Antibody Fv variants against a Collinsella HTH dtxR-type domain-containing protein

Target, an HTH dtxR-type domain-containing protein from Collinsella: MALRESGEDYLESIYVLSQRQGIVRSIDVAEYLGVTKASVSKAMATLENNGYVEMGKRDVHLTERGLEVARQMWERHCFFVGLLEDAGVSAEVASQEGCHMEHCLSEESFEKLRAMLGRDGASAPIMTD

Starting Fv, with each chain numbered sequentially: VH: QVQLVQSGAEVKKPGSSVKVSCKASGGNFITSSTHWVRQAPGQGLEWIGRILPILDTINYNQKFKGRATITADKSTSTAYMELSSLRSEDTAVYYCARDVGVGMRIMDYWGQGTLVTVSS VL: QIQLTQSPSSLSASVGDRVTITCSASSSIYAMYWYQQKPGKAPKAWIYYTAFLQSGVPSRFSGSGSGTDYTLTISSLQPEDFATYYCQQGQNSIYTFGGGTKVEIK

Computed backbone of the complex, before any changes:
Amino acid sequence: MALRESGEDYLESIYVLSQRQGIVRSIDVAEYLGVTKASVSKAMATLENNGYVEMGKRDVHLTERGLEVARQMWERHCFFVGLLEDAGVSAEVASQEGCHMEHCLSEESFEKLRAMLGRDGASAPIMTD
Amino acid sequence: QVQLVQSGAEVKKPGSSVKVSCKASGGNFITSSTHWVRQAPGQGLEWIGRILPILDTINYNQKFKGRATITADKSTSTAYMELSSLRSEDTAVYYCARDVGVGMRIMDYWGQGTLVTVSS
Amino acid sequence: QIQLTQSPSSLSASVGDRVTITCSASSSIYAMYWYQQKPGKAPKAWIYYTAFLQSGVPSRFSGSGSGTDYTLTISSLQPEDFATYYCQQGQNSIYTFGGGTKVEIK
């Protein structure tokens, strides 16, 4: 079953918050997304049932499956926000509109667009041995 | 692999101009921003400006607007930075750097640096 | 243009110490970026988008913050962490660097 757009936003928010602060609590997600604690609690239950997150006693963690989606959404976020800013859109508007654009493309379409307009996504190129 | 190779060190007199080149190999020069950053001896990093060739967009640090001119030659994958009306306080290492492309805002590839010395 | 104030300008610490470097922006920004520079070398990208480590950066490094206040933390300082660290922002395609923090090992 395909992951809904709101589910992708939750996974992305957990990913970003985990990098910023390590431990991620449901209240942190609620504050970051501007949604109620009740909405977060329902979303986390659904995401856990579908294998995207694991709920701890006081925190939430991404599974491997959840991390893969979250990283993809984050790459798209950085790409679209930067594209809009480079076109002259203000950072505030670019952030808002970039967040919506993340969800609009299949992975194939995004990869083709990224290849035409730029380099690999949100992470810096990795030097691997 | 992305590599940025800059032109050699220069010694200049006050009031003159300098033009530093930055030849890119690897990656996509057209769709990546090339930045110019300088560092005076014992001092911090100072952003001069950047060029994004695909959009023909050039942005400058206001401090250098009017003195710095950033250009690119798409056919040779080479960016240039020219600084005019040189003063002794312009003595610095001048770096070119490239971000990974749209959205990243971090300069992950750096040239070797070009020392520009301004002295009478 | 958005000014970045880095603090402290220099510090000395012992191996194993926790080190925190701060960077304050003159107005709210959406992300902070960090570089490590060793003497005689070009800067290296270190932390991007506030909290994400570049490949090869040890897990003892972390970044955090939002709005105007951002930090880089080294949980247990090692001898190879001797370097100067710079913060940077690029909002609205206008980039600025902080003044740098020189970290010296006792």
């Amino acid at each position: 079953m395909a992951l809904r757009e709101s589910g992708e936003d939750y996974l992305e928010s957990i990913y970003v918050l985990s990098q910023r602060q390590g431990i991620v609590r449901s209240i942190d997600v609620a504050e970051y997304l501007g949604v109620t604690k009740a909405s977060v609690s329902k979303a986390m239950a659904t995401l856990e049932n579908n294998g995207y997150v694991e709920m701890g006693k006081r925190d939430v963690h991404l599974t491997e499956r959840g991390l893969e989606v979250a990283r993809q959404m984050w790459e798209r976020h950085c790409f679209f926000v930067g594209l809009l800013e480079d076109a002259g859109v203000s950072a505030e508007v670019a952030s808002q509109e970039g967040c919506h654009m993340e969800h609009c493309l299949s992975e194939e379409s995004f990869e083709k667009l990224r290849a035409m307009l730029g380099r690999d996504g949100a992470s810096a190129p990795i030097m691997t041995d | 692999q992305v590599q940025l190779v800059q032109s050699g060190a220069e010694v200049k007199k006050p009031g003159s101009s300098v033009k530093v080149s930055c030849k890119a190999s690897g990656g996509n020069f057209i769709t990546s921003s090339t930045h110019w950053v300088r560092q005076a001896p014992g001092q911090g990093l100072e952003w001069i400006g950047r060029i994004l060739p695909i959009l023909d967009t050039i942005n400058y640090n206001q401090k250098f607007k009017g003195r710095a001119t950033i250009t690119a030659d798409k056919s040779t994958s080479t960016a240039y930075m020219e600084l005019s009306s040189l003063r002794s306080e312009d003595t610095a290492v001048y770096y070119c750097a490239r971000d990974v492309g749209v959205g990243m805002r971090i300069m992950d590839y750096w040239g070797q640096g070009t020392l520009v010395t301004v002295s009478s | 243009q958005i000014q970045l104030t880095q603090s402290p300008s220099s510090l000395s610490a012992s191996v194993g110490d926790r080190v925190t470097i701060t960077c304050s922006a003159s107005s709210s920004i959406y992300a902070m970026y960090w570089y490590q520079q060793k003497p005689g070398k070009a800067p290296k990208a270190w932390i991007y988008y506030t909290a994400f480590l570049q490949s090869g950066v040890p897990s003892r490094f972390s970044g955090s913050g939002s709005g105007t206040d951002y930090t880089l933390t080294i949980s247990s300082l090692q001898p190879e962490d001797f370097a100067t660290y710079y913060c940077q922002q690029g909002q609205n395609s206008i980039y600025t660097f902080g003044g740098g923090t020189k970290v010296e090992i006792k």

All structures and binding effects described here were computed, and none was measured.

1. Light A51L + N92S was predicted to bind about as tightly as the starting design. Light Ala51 had no stable contact, whereas leucine reached target Gln19. Light Ser92 kept the backbone hydrogen bond that asparagine had made to target Glu85 but lost the bond to the backbone of target Ala91. Gain and loss may have cancelled, and neither mutation was kept.

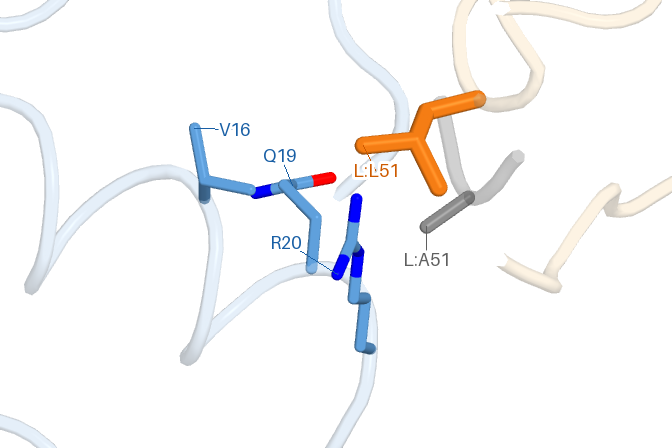
Light A51L near target Val16, Gln19 and Arg20, with the old side chain gray, the new one orange and target residues blue. The close-ups each come from a single predicted structure, whose polar contacts are dashed; some don't hold up in repeat predictions, and the text doesn't count them.

2. Heavy V100E was predicted to bind more tightly than the starting design. In heavy CDR3, valine had only grazed target Arg119. Glutamate lay against it, forming a salt bridge and a hydrogen bond between the backbones, and heavy Val102 gained contact with target Leu117. Placing an acid beside the arginine plausibly helped. This variant became the best design so far.

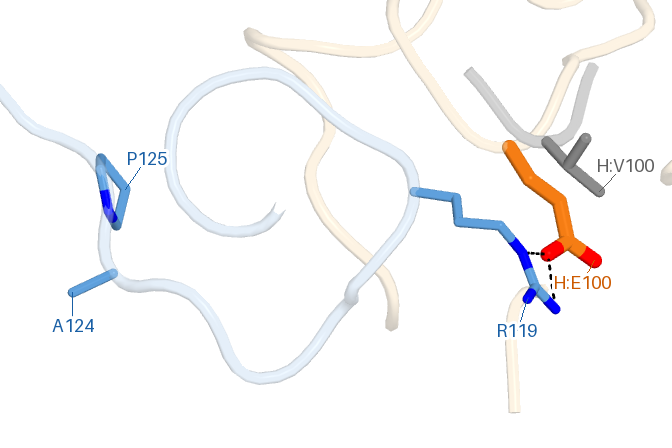
Heavy V100E with target Arg119, Ala124 and Pro125.

3. With heavy G101W + V102Y, the Fv was predicted to bind more weakly than the best design so far. Heavy Gly101 had skimmed target Leu117, Gly118 and Arg119, while heavy Val102 rested against target Leu83, Asp86 and Leu117. The variant could not be placed reliably on the target and was dropped. The aromatic rings may have been too large for this stretch of heavy CDR3.

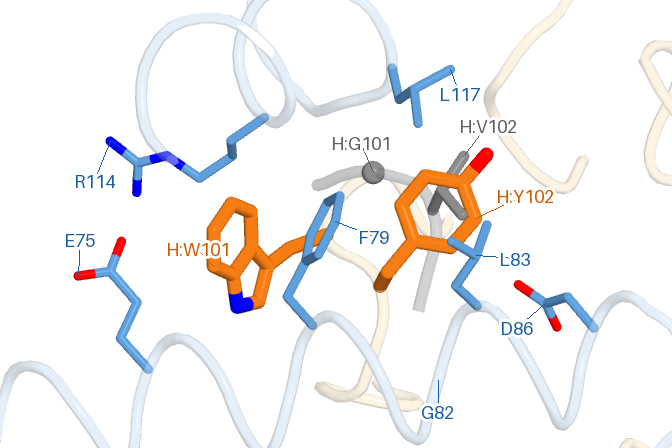
Heavy G101W + V102Y with target Phe79, Leu83, Asp86 and Leu117.

4. Light A51S + F52Y was predicted to bind more tightly and became the best design so far. In light CDR2, Ala51 had by now settled against target Gln19, and serine instead hydrogen-bonded to target Tyr15. Light Phe52 had touched target Tyr15, Gln19 and Trp74; tyrosine lay along target Arg71, Trp74 and Glu75 and bonded to the Arg71 backbone. Heavy Val2, Asn28 and Ser32 gained contact with target Arg119, although heavy Glu100 lost its salt bridge and heavy Val102 lost some packing. The new hydroxyl groups may have helped, but their effects were not separated.

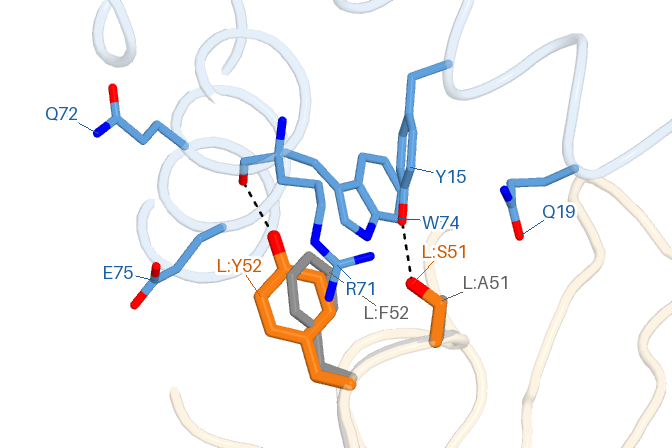
Light A51S + F52Y with target Tyr15, Gln19, Arg71, Trp74 and Glu75, the old binder overlaid on the new pose.

5. Heavy V102L + M104Q was predicted to bind far more weakly than the best design so far. Heavy Val102 had touched target Asp86 and shared a backbone hydrogen bond with target Leu117, and heavy Met104 had leaned on target Phe79. No dependable pose emerged, so a poor match between polar glutamine and the aromatic ring was only a possible cause. Both mutations were discarded.

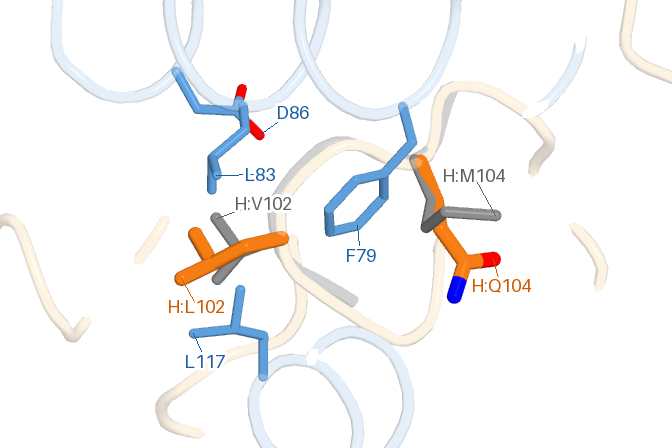
Heavy V102L + M104Q with target Phe79, Leu83, Asp86 and Leu117.

6. The variant heavy N28I + heavy G103Y + light N92R was predicted to bind much more weakly and was set aside. Heavy Asn28 had hydrogen-bonded to target Arg119, heavy Gly103 to target Asp86, and light Asn92 to target Glu85 and Ala91. With several loops altered together and no credible pose, the loss could not be assigned to any one mutation.

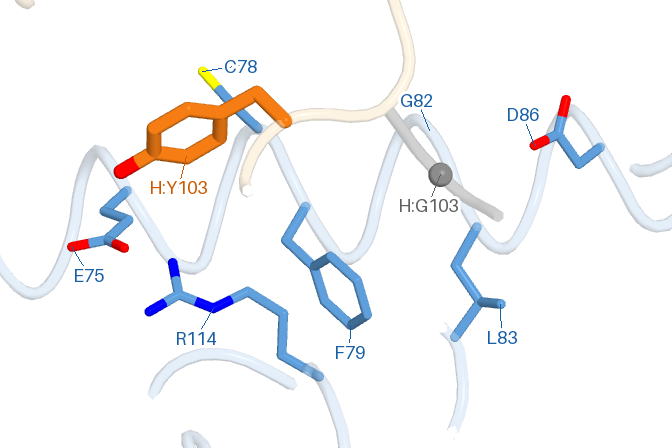
Heavy G103Y overlaid on the earlier design's pose, with target Phe79, Gly82, Leu83 and Asp86.

7. Heavy V102I + G103M was predicted to bind far more weakly. The original valine and glycine had held the heavy CDR3 backbone within hydrogen-bonding distance of target Leu117 and Asp86. Added bulk may have prevented so close an approach, although the variant gave no reliable pose to check. It was not kept.

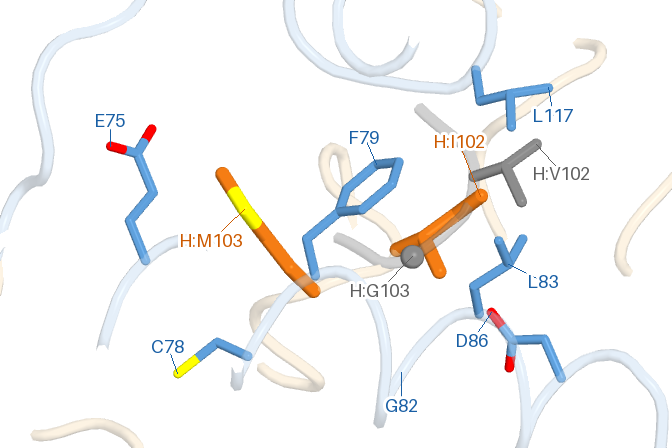
Heavy V102I + G103M with target Phe79, Gly82, Leu83, Asp86 and Leu117.

8. Carrying heavy E100D + light A31P, the Fv was predicted to bind much more weakly. Heavy Glu100 had shared a backbone hydrogen bond with target Arg119, and light Ala31 had brushed target Trp74 and Cys78. Aspartate shortens the reach of the acid, and proline could have distorted light CDR1, but the pose was too uncertain to support either explanation. Neither mutation went forward.

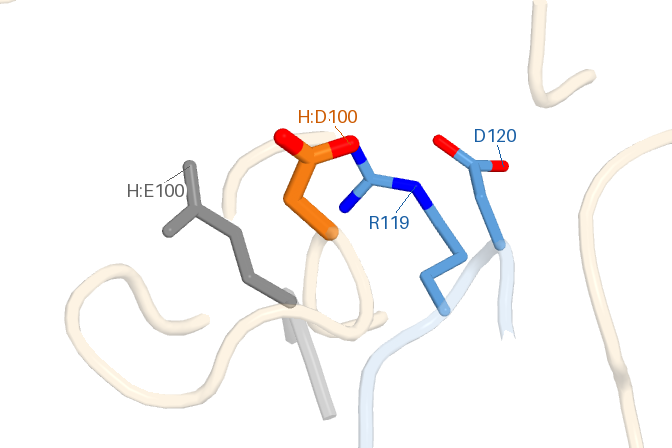
Heavy E100D overlaid on the earlier design's pose, with target Arg119 and Asp120.

9. On its own, heavy V102L was predicted to bind more weakly and was rejected. Leucine preserved valine's contact with target Asp86 and its backbone bond to target Leu117, and added packing against Leu117. However, heavy Val2 and Ser32 lost contact with target Arg119, and heavy Thr31 lost its hydrogen bond to target Gly118. The longer side chain may have gained local contact at the cost of shifting the neighbouring target loop.

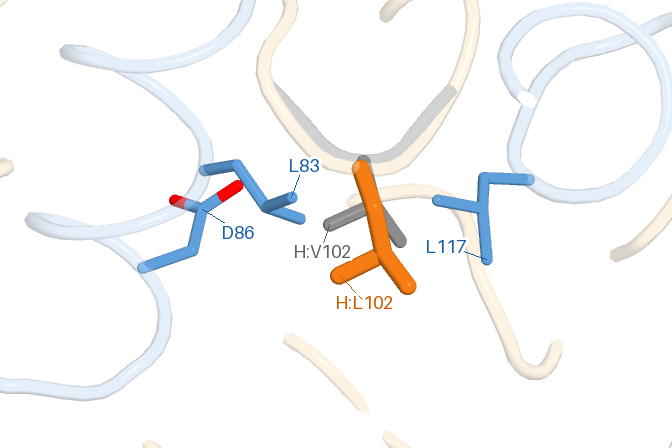
Heavy V102L with target Leu83, Asp86 and Leu117.

10. Heavy R98D + heavy G101K + light Y52V was predicted to bind far more weakly. Heavy Arg98 and Gly101 had made only glancing contact around target Arg119, while light Tyr52 had covered target Arg71, Trp74 and Glu75. Losing the ring or rearranging the charges in heavy CDR3 could each have hurt. The variant had no trustworthy pose and was dropped.

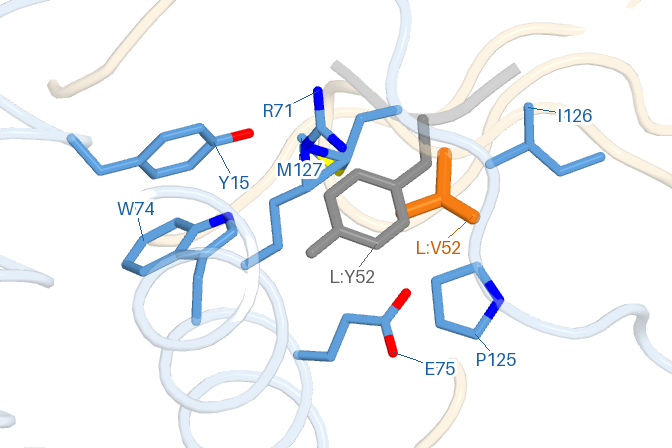
Light Y52V with target Tyr15, Arg71, Trp74 and Glu75.

11. The pair heavy D108V + light Y49V was predicted to bind much more weakly. Heavy Asp108 had formed a salt bridge with target Arg119, and valine made no lasting contact. Light Tyr49 had lain against target Glu75 and Cys78, with a backbone hydrogen bond to target Trp74; valine retained only the Cys78 contact. Heavy Asn28 and Thr31 also let go of the target loop. Either the missing charge or the missing ring could have been responsible, and both original residues stayed.

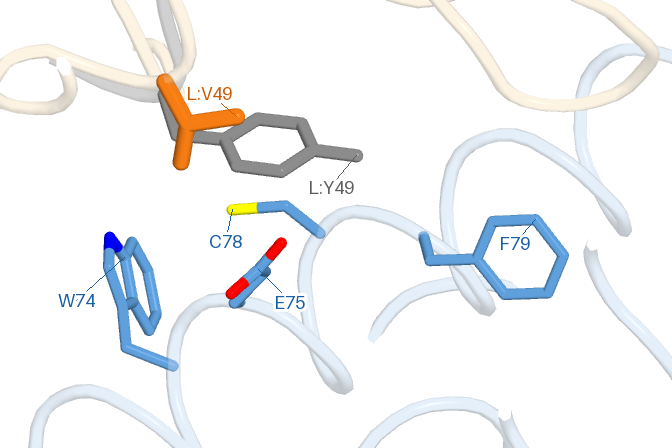
Light Y49V with target Trp74, Glu75, Cys78 and Phe79.

12. Heavy G103R alone was predicted to bind far more weakly and was discarded. The glycine backbone had hydrogen-bonded to target Asp86, and with arginine no convincing pose was found. Together with the tyrosine and methionine variants, this suggested that there was no room for a large side chain against the target helix, even one opposite in charge to Asp86.

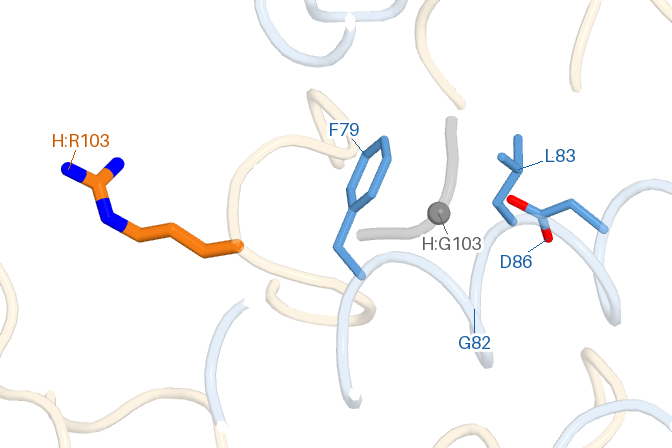
Heavy G103R overlaid on the earlier design's pose, with target Phe79, Gly82, Leu83 and Asp86.

13. With light S93N, the Fv was predicted to bind more weakly. In light CDR3, serine's hydrogen bond to target Asp86 gave way to one from asparagine to the backbone of target Glu85. Packing was gained at target Leu83 and Ala91, but heavy Val2 and Asn28 lost their hold on target Arg119, which may have outweighed it. The best design so far was unchanged.

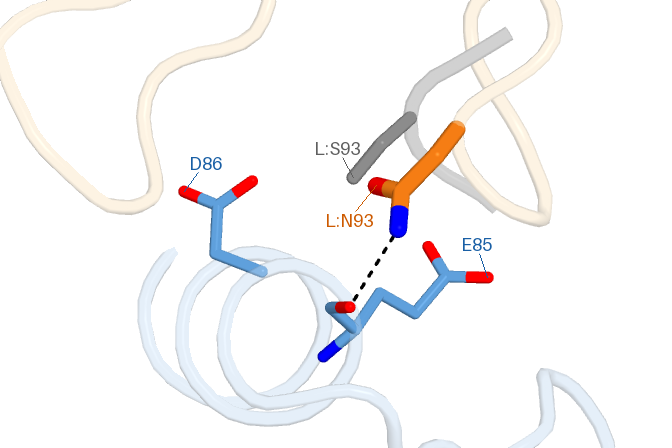
Light S93N with target Glu85 and Asp86.

14. Heavy I106L + light Y52F + light S93N was predicted to bind more tightly and became the best design so far. Neither isoleucine nor leucine at heavy 106 touched the target consistently. Light Phe52 stayed against target Arg71, Trp74 and Glu75 without tyrosine's hydrogen bond, and light Asn93 again exchanged target Asp86 for the Glu85 backbone. These contacts did not explain the gain. Since light S93N had been unfavorable alone, the benefit presumably came from the other mutations or from the combination.

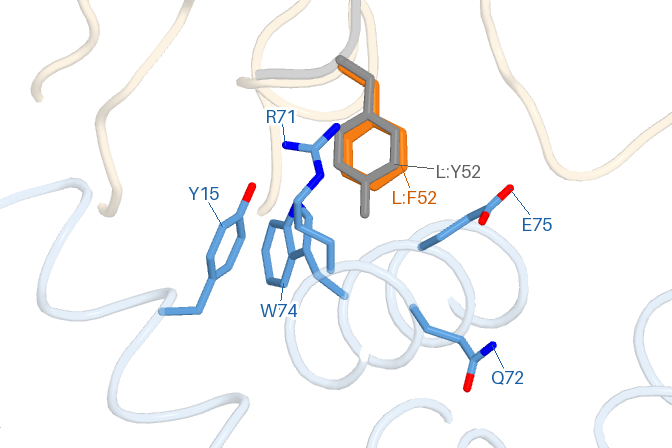
Light Y52F with target Tyr15, Arg71, Trp74 and Glu75.

15. By itself, heavy M104Q was predicted to bind far more weakly than the new best design so far. Methionine had no persistent target contact in that design, and glutamine only skimmed target Phe79 and Arg114, so direct contacts did not account for the loss. A hydrophobic residue here may support the shape of heavy CDR3, which would also fit variant 5. Methionine was retained.

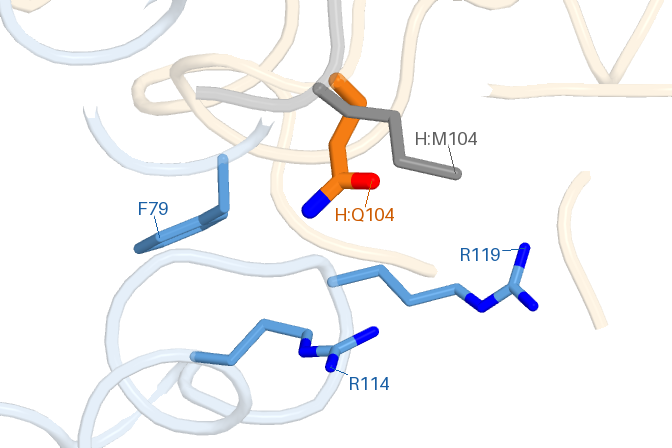
Heavy M104Q with target Phe79, Arg114 and Arg119.

16. The reversion heavy E100V was predicted to bind more weakly. Glutamate had been only lightly touching target Gly118 and Arg119, whereas valine made a backbone hydrogen bond to Arg119; farther away, light Ser64 lost contact with target Gln19. The local contacts did not explain the result, but it agreed with variant 2. Glutamate, which was kept, may attract the arginine even without a stable salt bridge.

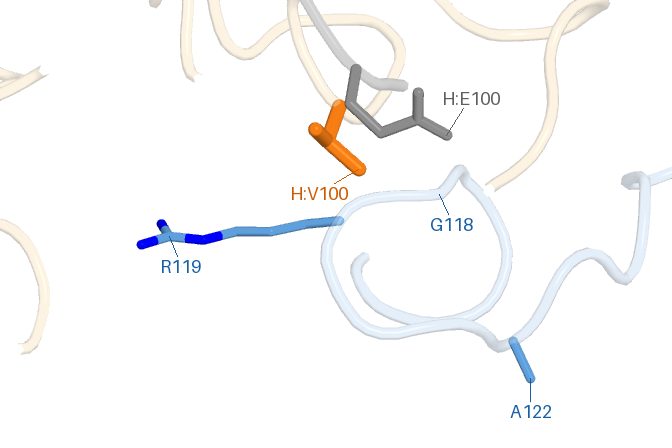
Heavy E100V with target Gly118, Arg119 and Ala122.

17. Light N93K was predicted to bind more weakly and was not adopted. Lysine kept the hydrogen bond to the backbone of target Glu85 and added packing against Glu85 and Asp86, without forming a salt bridge to either acid. Neighbouring light Asn92 lost its bond to the backbone of target Ala91, suggesting that the longer side chain disturbed light CDR3.

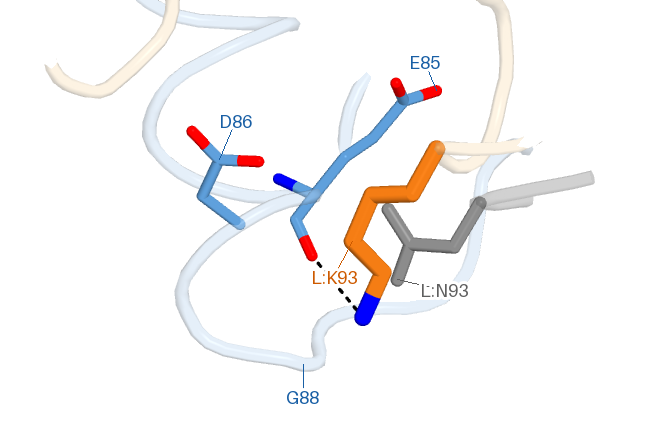
Light N93K with target Glu85, Asp86 and Gly88.

The best design overall was variant 14, which differed from the start by heavy V100E + I106L and light A51S + S93N. It was predicted to bind far more tightly than the starting design, with moderate confidence in the modelled interface.

Final sequence: VH: QVQLVQSGAEVKKPGSSVKVSCKASGGNFITSSTHWVRQAPGQGLEWIGRILPILDTINYNQKFKGRATITADKSTSTAYMELSSLRSEDTAVYYCARDEGVGMRLMDYWGQGTLVTVSS VL: QIQLTQSPSSLSASVGDRVTITCSASSSIYAMYWYQQKPGKAPKAWIYYTSFLQSGVPSRFSGSGSGTDYTLTISSLQPEDFATYYCQQGQNNIYTFGGGTKVEIK

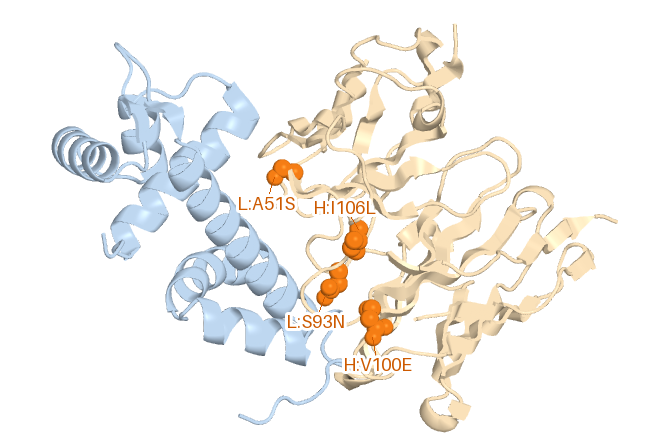
The whole final complex, with the target pale blue, the binder pale orange and the side chains that differ from the start as orange spheres.

The predictions favored charge pairing at target Asp86 and Arg119. Heavy Arg50 and Arg105 formed salt bridges with Asp86, and heavy Leu52 and Val102 rested against it. Arg119 paired with heavy Asp108, and glutamate was preferred to valine at nearby heavy 100. Heavy CDR3 fared best with a compact tip of Gly101, Val102 and Gly103, whose backbone bonded to target Asp86 and Leu117, followed by hydrophobic Met104. Single mutations supported the choices at heavy 100, 102, 103 and 104, while heavy 101 and 108 were changed only in combinations.

On the light chain, the favored design placed aromatic rings at positions 30, 49 and 52 along the target helix from Arg71 to Val81, with either phenylalanine or tyrosine accommodated at 52. Small polar side chains supplied hydrogen bonds: light Ser51 to target Tyr15, and light Asn92 and Asn93 to the backbone of target Ala91 and Glu85. Asparagine at light 93 was favored over serine only alongside other mutations.

The predictions argued against enlarging the heavy CDR3 tip, putting glutamine at heavy 104, removing heavy Asp108 and light Tyr49 together, or adding long basic side chains at heavy 103 or light 93 merely because target acids lay nearby. Extra packing at a mutated residue did not ensure tighter predicted binding when contacts elsewhere were lost.